Designing a nanobody against a DNA repair methyltransferase

The target is methylated-DNA--protein-cysteine methyltransferase from Halodesulfurarchaeum formicicum.

Target sequence: MPGAGIYARKVASLDRFVQIGVANRRVISLSVPETPDPSAKADHEILDWIEGYLDGEYTDVTEIDVGLTVPTDQRAVLERVREIPYGEQFPLDRLVAHTPGLDPAEEADLETARTALAENPVPILIPDHRVTDSDGNAPPAIRRTLRRIEGLD

Starting nanobody, numbered sequentially along the chain: QVQLQESGGGLVQAGGSLRLSCAASERKFSLLIVGWFRQAPGREREFLAQISAFNDRTYYAESVKDRTTISRDNAKNTVYLEMNNLNADDTGIYFCAATRKSGATRPEEYLYWGQGTQVTVSS

Structure prediction before any mutation:
């Protein structure tokens, strides 16, 4: 499936659109707006995969490549988040403990991780909903739905 | 439901090569991780290779990795297995199978199976 661009599809289970930005065969942004970008196209295999994930059929987000342009320390945090398996969860301090270059005993490093999660450009595919003690970057109702799908609450 | 169809089996001379195809008509196939297995008479199904749906990750059984290539053409909804330098121990029924689990090497982890295609290696 090509190509660069913005794609969006209404997803009934969320009562929202899932909108992705794609470049170089990587997802570089994901949001769940009430109204999609007017230029968005509807058909992309990654949106098919995401619907399957929301239905409980697909679980391994690492099947979809993402592209990150965030600061280096935030990138390290978000890369660690992608390693949390479907249906599992980490508290924030454990996430930081597993992130190279960060120390959970340092409040500044915990704040770096909170910022990384709050500014996560690709929710769902970087599954910030699997981190406890932080809100992530999806509307609260969407976060609750993602956690319920995975059996986390 | 995804119906998988293998093709490309048959008689091959020792030292030769095979190229098997696994195709499906359902678009869902392009979203699935695909693996190849083989089964010699009286033996259990043996994992050979797996390919991801989106990111070209491949995984090979150690016993065959030096002479085996798995590849994917989503435009044709087809996965291929190539194996070189065949010998009599490569004789068996070759199956393609699909899963949603990356790194799956056990048959019970696979959801959809083809009927299999016979490969016979002669001297």
């Amino acid at each position: 499936m090509p190509g660069a661009g913005i794609y969006a599809r209404k997803v009934a289970s969320l009562d929202r659109f899932v909108q992705i930005g794609v470049a170089n065969r990587r997802v570089i942004s994901l949001s769940v707006p009430e109204t999609p970008d007017p230029s968005a196209k509807a058909d992309h295999e990654i949106l098919d995969w995401i619907e399957g994930y929301l239905d409980g059929e697909y679980t391994d987000v690492t099947e979809i490549d993402v592209g990150l342009t965030v600061p280096t320390d935030q990138r390290a945090v978000l890369e660690r988040v992608r390693e949390i398996p479907y249906g599992e969860q980490f508290p924030l301090d454990r996430l930081v403990a597993h992130t190279p270059g960060l120390d959970p005993a340092e409040e500044a490093d915990l704040e770096t991780a909170r910022t990384a999660l709050a500014e996560n450009p690709v929710p769902i595919l970087i599954p910030d909903h699997r981190v406890t003690d932080s809100d992530g970057n999806a509307p609260p109702a969407i976060r609750r739905t993602l956690r319920r799908i995975e059996g986390l609450d | 439901q995804v119906q998988l169809q293998e093709s490309g089996g048959g008689l091959v001379q020792a030292g030769g090569s095979l190229r098997l195809s696994c195709a499906a008509s359902e678009r869902k196939f392009s979203l699935l991780i695909v693996g190849w297995f083989r089964q010699a008479p009286g033996r259990e199904r043996e994992f050979l290779a797996q390919i991801s749906a989106f990111n070209d990750r491949t995984y090979y059984a150690e016993s065959v990795k030096d002479r085996t290539t798995i590849s994917r053409d989503n435009a044709k909804n087809t996965v291929y297995l190539e194996m070189n330098n065949l010998n009599a121990d490569d004789t068996g029924i070759y199956f393609c199978a699909a899963t949603r689990k990356s790194g799956a090497t056990r048959p019970e982890e696979y959801l959809y199976w083809g009927q299999g295609t016979q490969v016979t290696v002669s001297s």

Every structure and binding outcome here comes from computation, with no experimental measurement behind it.

Problem: Binder L31 rests against target E45, D48 and Y58, and binder F54 against target E45, I46, W49, E63 and I64. Will L31I/F54E let the binder engage the target more strongly?

Solution: No, it is predicted to bind far less strongly, and no reliable pose emerges. Glutamate probably suits this hydrophobic, acid-rimmed patch poorly, though the step does not separate the mutations. The starting design remains the parent, the best design so far.

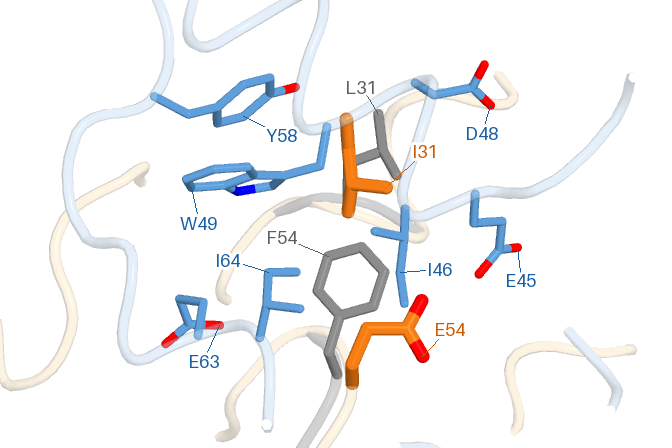
L31I/F54E laid onto the parent's pose near target E45, W49 and Y58, with old side chains gray, new ones orange and target residues blue. Only one of the repeated predictions is pictured each time, with dashes for its possible hydrogen bonds; the text counts only contacts that most of the models share.

Problem: In CDR2, binder N55 hydrogen-bonds to the backbone of target T62. Is N55Y better, worse or the same as the parent for binding?

Solution: Better, by prediction. The tyrosine lies against target M1, R25, I64 and D65 and hydrogen-bonds to the R25 and D65 backbones. Binder S102 gains a bond to target E63, while binder A53 loses its own and binder R27 loses its salt bridges. The ring's broad contact seems to outweigh these losses. N55Y is carried forward.

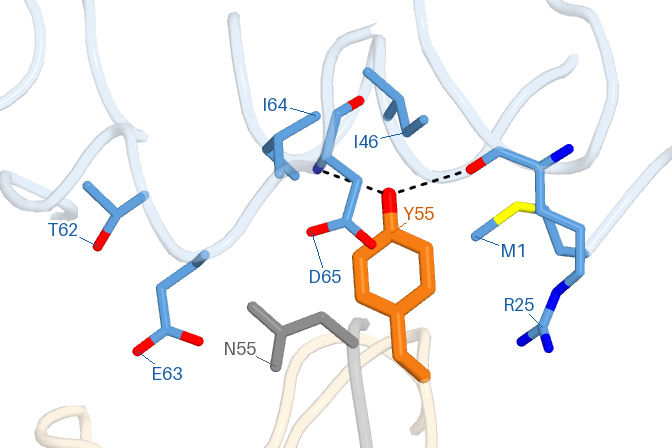
N55Y with target M1, R25, T62, I64 and D65.

Problem: Binder L31 now touches target D48 and Y58, and binder R100, in CDR3, touches target E57 and Y58. Claim: L31I/R100N binds better than the parent. Agree or disagree?

Solution: Agree, it is predicted to bind better. I31 adds target E45 to its contacts, and N100 bonds to the target E57 backbone while staying against Y58. Binder R27 regains its salt bridges to target D43 and D48, despite nearing the target's positive R9. The loops may simply sit better, but neither mutation can be credited alone. Both are kept.

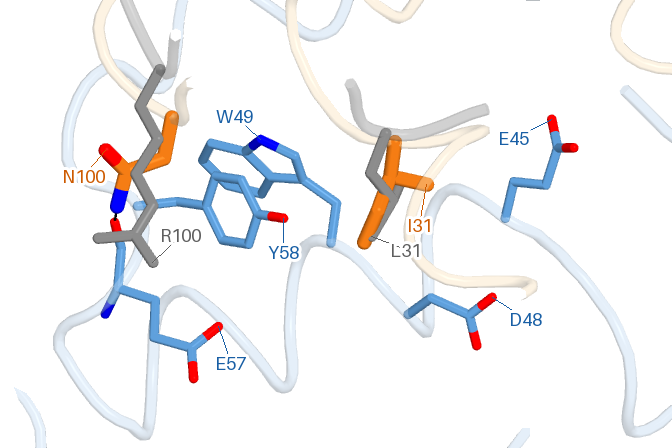
L31I/R100N with target E45, D48, E57 and Y58.

Problem: In CDR3, binder S102 hydrogen-bonds to target D60 and E63. Does S102G improve binding?

Solution: No, modelled binding is worse. Glycine only grazes target E63, and the likely cost is the hydroxyl that served these acids. The parent stays.

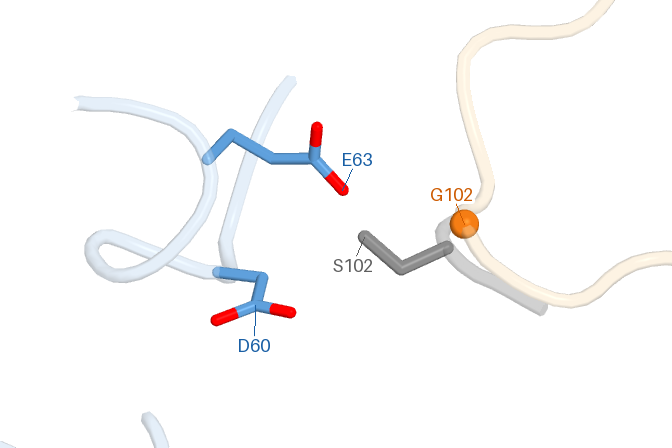
S102G with target D60 and E63.

Problem: Binder Y55 contacts target M1, R25, I64 and D65. What is the effect of Y55M on binding?

Solution: Negative, by a large predicted margin. The variant cannot be placed with confidence, perhaps because flexible methionine supplies neither a flat ring nor a hydroxyl. Y55 stays.

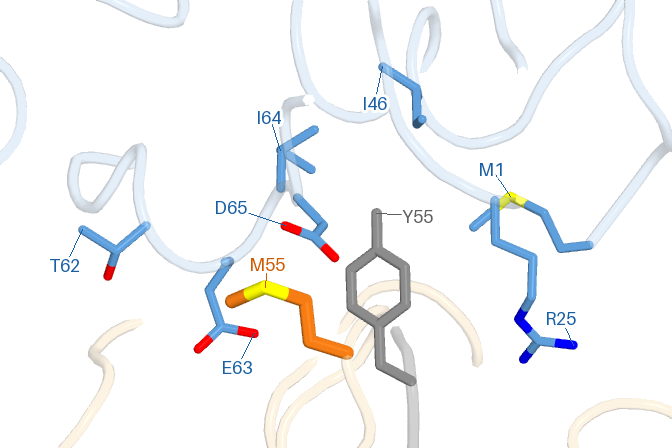
Y55M with target M1, R25, I64 and D65.

Problem: In CDR1, binder I33 just brushes target E63. Will I33N make the binder engage more strongly?

Solution: No, far less strongly in the prediction. Asparagine also just brushes E63, while binder S102 loses its bond to target D60 and gains a backbone bond to target E63. These small shifts do not explain so large a drop. I33 stays.

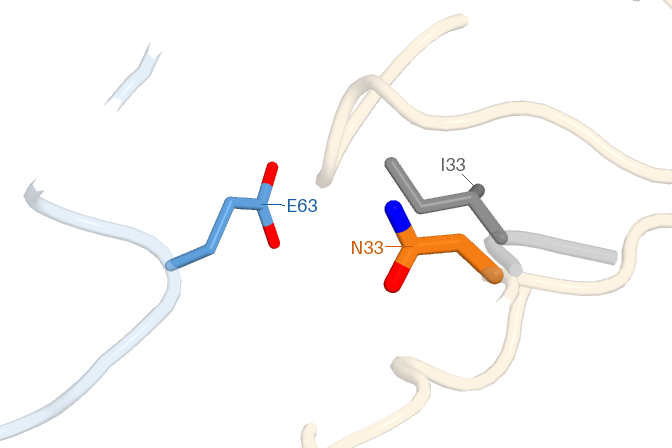
I33N beside target E63.

Problem: In CDR1, binder R27 forms salt bridges with target D43 and D48, and binder I33 skims target E63. Is R27A/I33Y better, worse or the same as the parent?

Solution: Far worse, as computed. Y33 hydrogen-bonds to target E63, but A27 has no lasting contact, and binder S30 and S102 lose their bonds to target E45 and D60, respectively. Lost charge pairing, added bulk or both could be responsible. Neither mutation is kept.

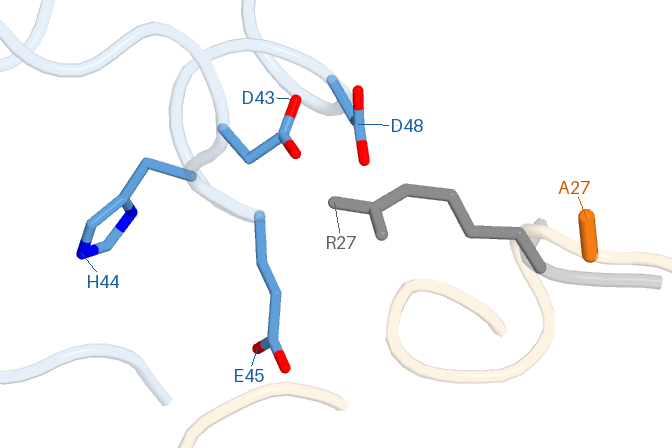
R27A with target D43, H44, E45 and D48.

Problem: Binder R27 pairs with target D43 and D48, and binder S102 bonds to target D60 and E63. Claim: R27K/S102H is a better binder than the parent. Agree or disagree?

Solution: Disagree; it is expected to bind worse. Lysine preserves the salt bridges, whereas histidine holds target E63 but lets go of D60. That loss is a plausible cause, although lysine may contribute. The parent is unchanged.

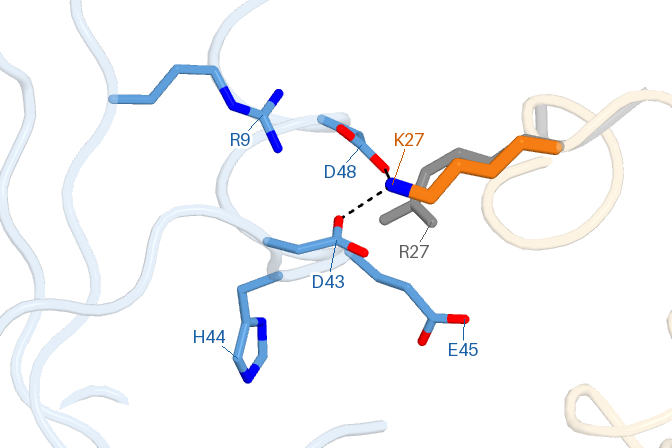
R27K with target R9, D43 and D48.

Problem: Binder F54 sits against target M1, E45, I46, W49 and I64. Binder R57 bonds to the target T62 backbone and forms a salt bridge with target D65. Does F54L/R57Y improve binding?

Solution: No, predicted binding is far worse. Leucine misses target I46 and I64, tyrosine offers only a hydrogen bond to target D65, and binder I31 leaves target E45. Poorer hydrophobic coverage and the missing charge may both matter. Neither mutation is kept.

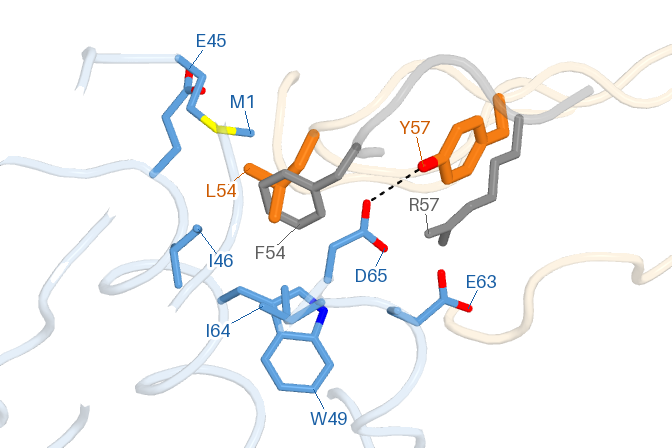
F54L/R57Y with target I46, W49, I64 and D65.

Problem: Binder N100 hydrogen-bonds to the backbone of target E57 and touches target Y58. What is the effect of N100P on binding?

Solution: Positive, in the prediction. Proline gives up the hydrogen bond and nestles against target E57 and Y58. Its ring may fit this surface or stiffen CDR3 in a useful shape. N100P joins the parent.

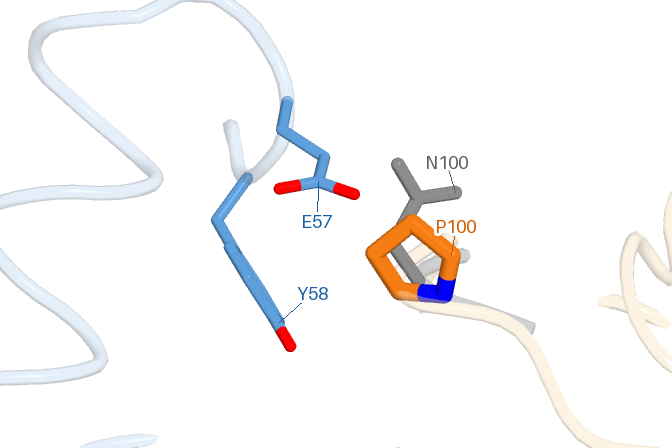
N100P with target E57 and Y58.

Problem: In this parent, binder S102 bonds to target D60 and leans on target E63. Will S102G now let the binder engage more strongly?

Solution: No, less strongly, as modelled. Glycine hardly reaches target E63, and binder R57 loses its bond to target T62, though binder L32 gains contact with target Y58. The hydroxyl again appears useful, and S102 stays.

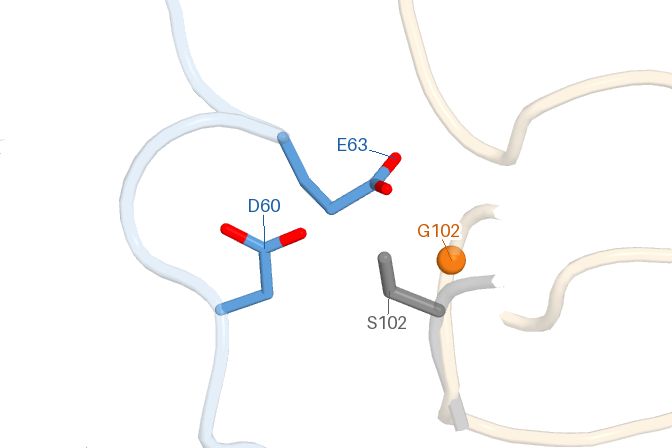
S102G beside target D60 and E63.

Problem: Binder S30 hydrogen-bonds to target E45, and binder Y55 to the backbones of target R25 and D65. Is S30F/Y55F better, worse or the same as the parent?

Solution: Far worse by prediction, with no dependable pose. Each mutation removes a hydroxyl, and S30F also adds bulk, so either could be the cause. The parent stays.

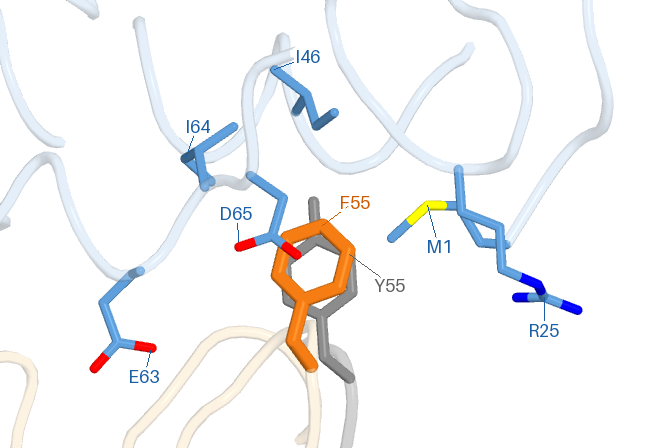
Y55F with target M1, R25, I64 and D65.

Problem: Binder R27 pairs with target D43 and D48 but lies near the like-charged target R9. Claim: R27Y binds better than the parent. Agree or disagree?

Solution: Disagree; computed binding is far worse. Tyrosine only skims target E57 and Y58. Binder K28 loses its salt bridge to target E57, and binder I31 loses its contact with target D48 and its bond to Y58. Binder F54 gains a backbone bond to target R25, but CDR1 appears to slip without the positive charge. R27 stays.

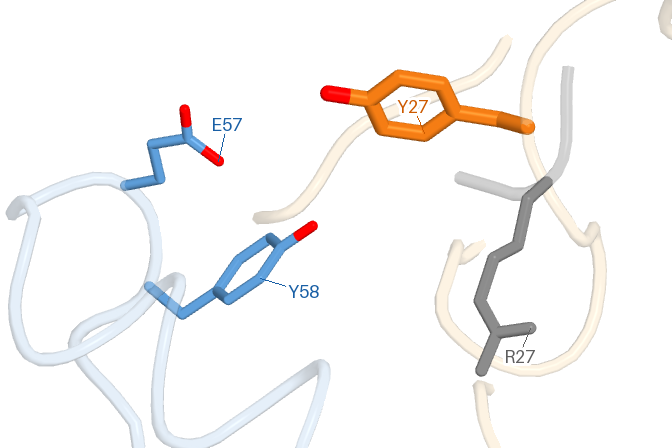
R27Y near target E57 and Y58, with the parent laid onto the new pose.

Problem: Binder I31 touches target E45, D48 and Y58, and binder Y55 covers target M1, R25, I64 and D65. Does I31L/Y55H make the binder bind better?

Solution: No, it is predicted to bind far worse. Leucine loses a backbone bond to target Y58, and histidine loses target M1, I64 and the bond to D65. Binder S30 loses its bond to target E45 and binder F54 leaves target I46, despite gains elsewhere at target E63. The smaller ring may fill the site poorly, but its effect is not isolated. Neither mutation is kept.

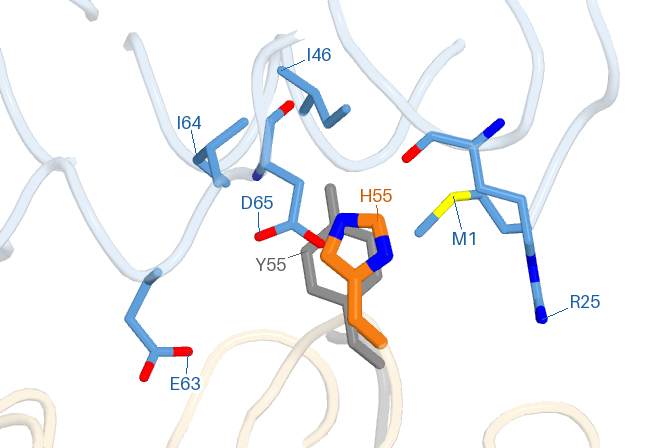
Y55H with target M1, R25, I64 and D65.

Problem: Binder Y55 both presses against and hydrogen-bonds to target R25 and D65. What does Y55L do to binding?

Solution: Negative, and the predicted loss is large. Leucine touches only target E63 and D65, and binder R57 loses its salt bridge to D65. Hydrophobicity alone seems insufficient here. Y55 stays.

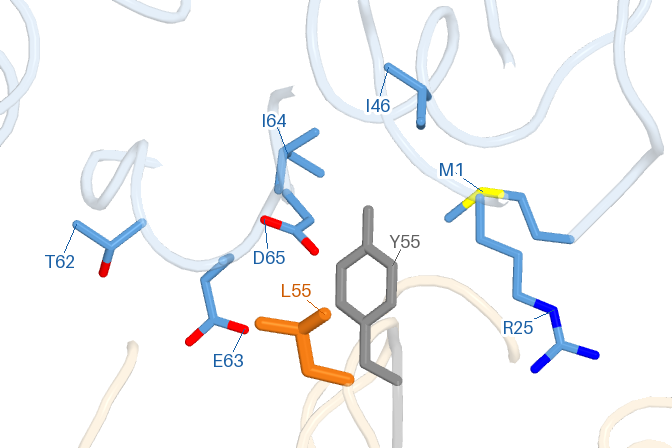
Y55L with target R25, E63 and D65.

Problem: The side chain of binder Y55 spans target M1, R25, I64 and D65. Will Y55G give stronger engagement?

Solution: No, much weaker engagement is predicted, and no trustworthy pose is found. Glycine removes the whole side chain and may also loosen CDR2. The parent stays.

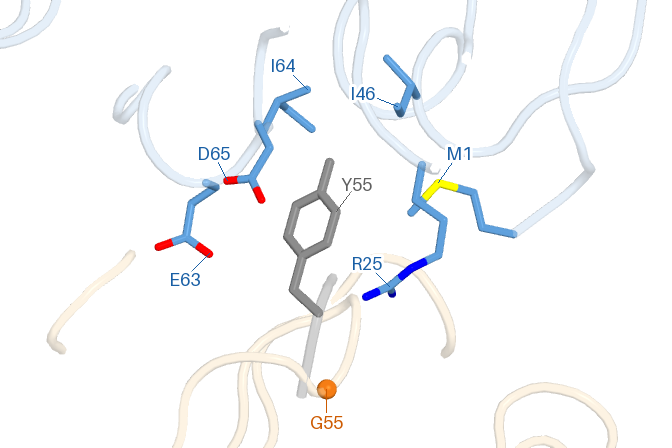
Y55G laid onto the parent's pose near target M1, R25, I64 and D65.

Problem: Binder Y55 reaches the backbones of target R25 and D65. Is Y55A better, worse or the same as the parent?

Solution: Far worse, as modelled. Alanine makes only faint contact with target T62, E63 and D65, and binder R57 switches its salt bridge from target D65 to E63. A methyl group is probably too short to stand in for the ring. Y55 stays.

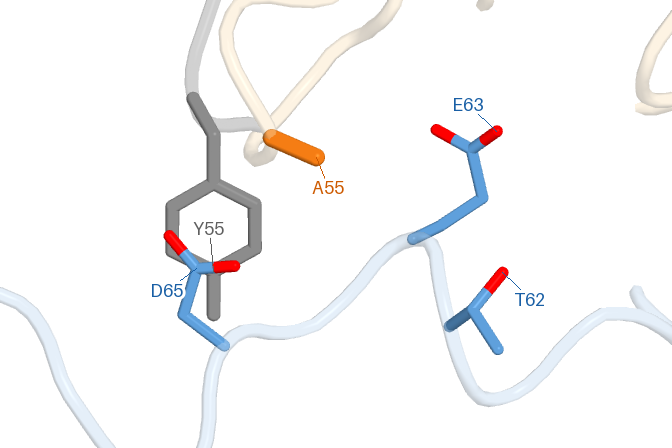
Y55A near target T62, E63 and D65, with the parent laid onto the new pose.

Problem: Binder S52, in CDR2, scarcely contacts target E63. Claim: S52K is a better binder than the parent. Agree or disagree?

Solution: Disagree; predicted binding is about equal. Lysine forms a salt bridge with target E63, but binder R57 loses its bond to the target T62 backbone. The gain and loss may cancel, and S52K is not kept.

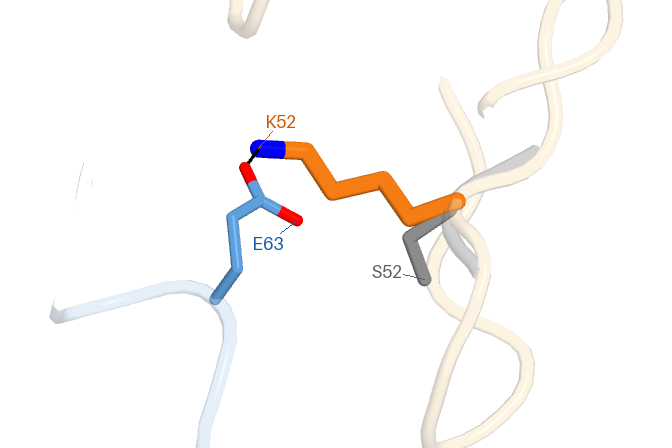
S52K beside target E63.

The best design carries L31I/N55Y/R100P. It has a confidently modelled interface and is predicted to bind far better than the start.

Final sequence: QVQLQESGGGLVQAGGSLRLSCAASERKFSILIVGWFRQAPGREREFLAQISAFYDRTYYAESVKDRTTISRDNAKNTVYLEMNNLNADDTGIYFCAATPKSGATRPEEYLYWGQGTQVTVSS

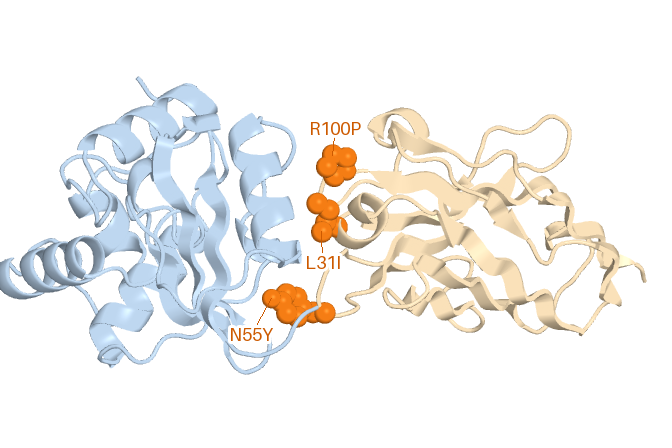
The whole final complex, with the target pale blue, the binder pale orange and the L31I/N55Y/R100P side chains as orange spheres.

On this largely acidic site, the predictions favor an aromatic pair in CDR2. Binder F54 covers the hydrophobic patch of target I46, W49 and I64, while binder Y55 combines ring packing with bonds to the target R25 and D65 backbones. Around them, they favor positive side chains at binder R27, K28 and R57, facing target D43 and D48, E57, and D65, respectively. Small hydroxyls at binder S30 and S102 meet target E45 and D60, and compact nonpolar residues at binder I31 and P100 lie against target Y58.

In the binder, the predictions argue against replacing Y55, putting tyrosine at 27, glycine at 102 or asparagine at 33, even though I33 hardly meets the target. Changing F54, R57 or S30 also looks costly, although each is tested only alongside another mutation. An extra salt bridge, as at position 52, need not improve predicted binding.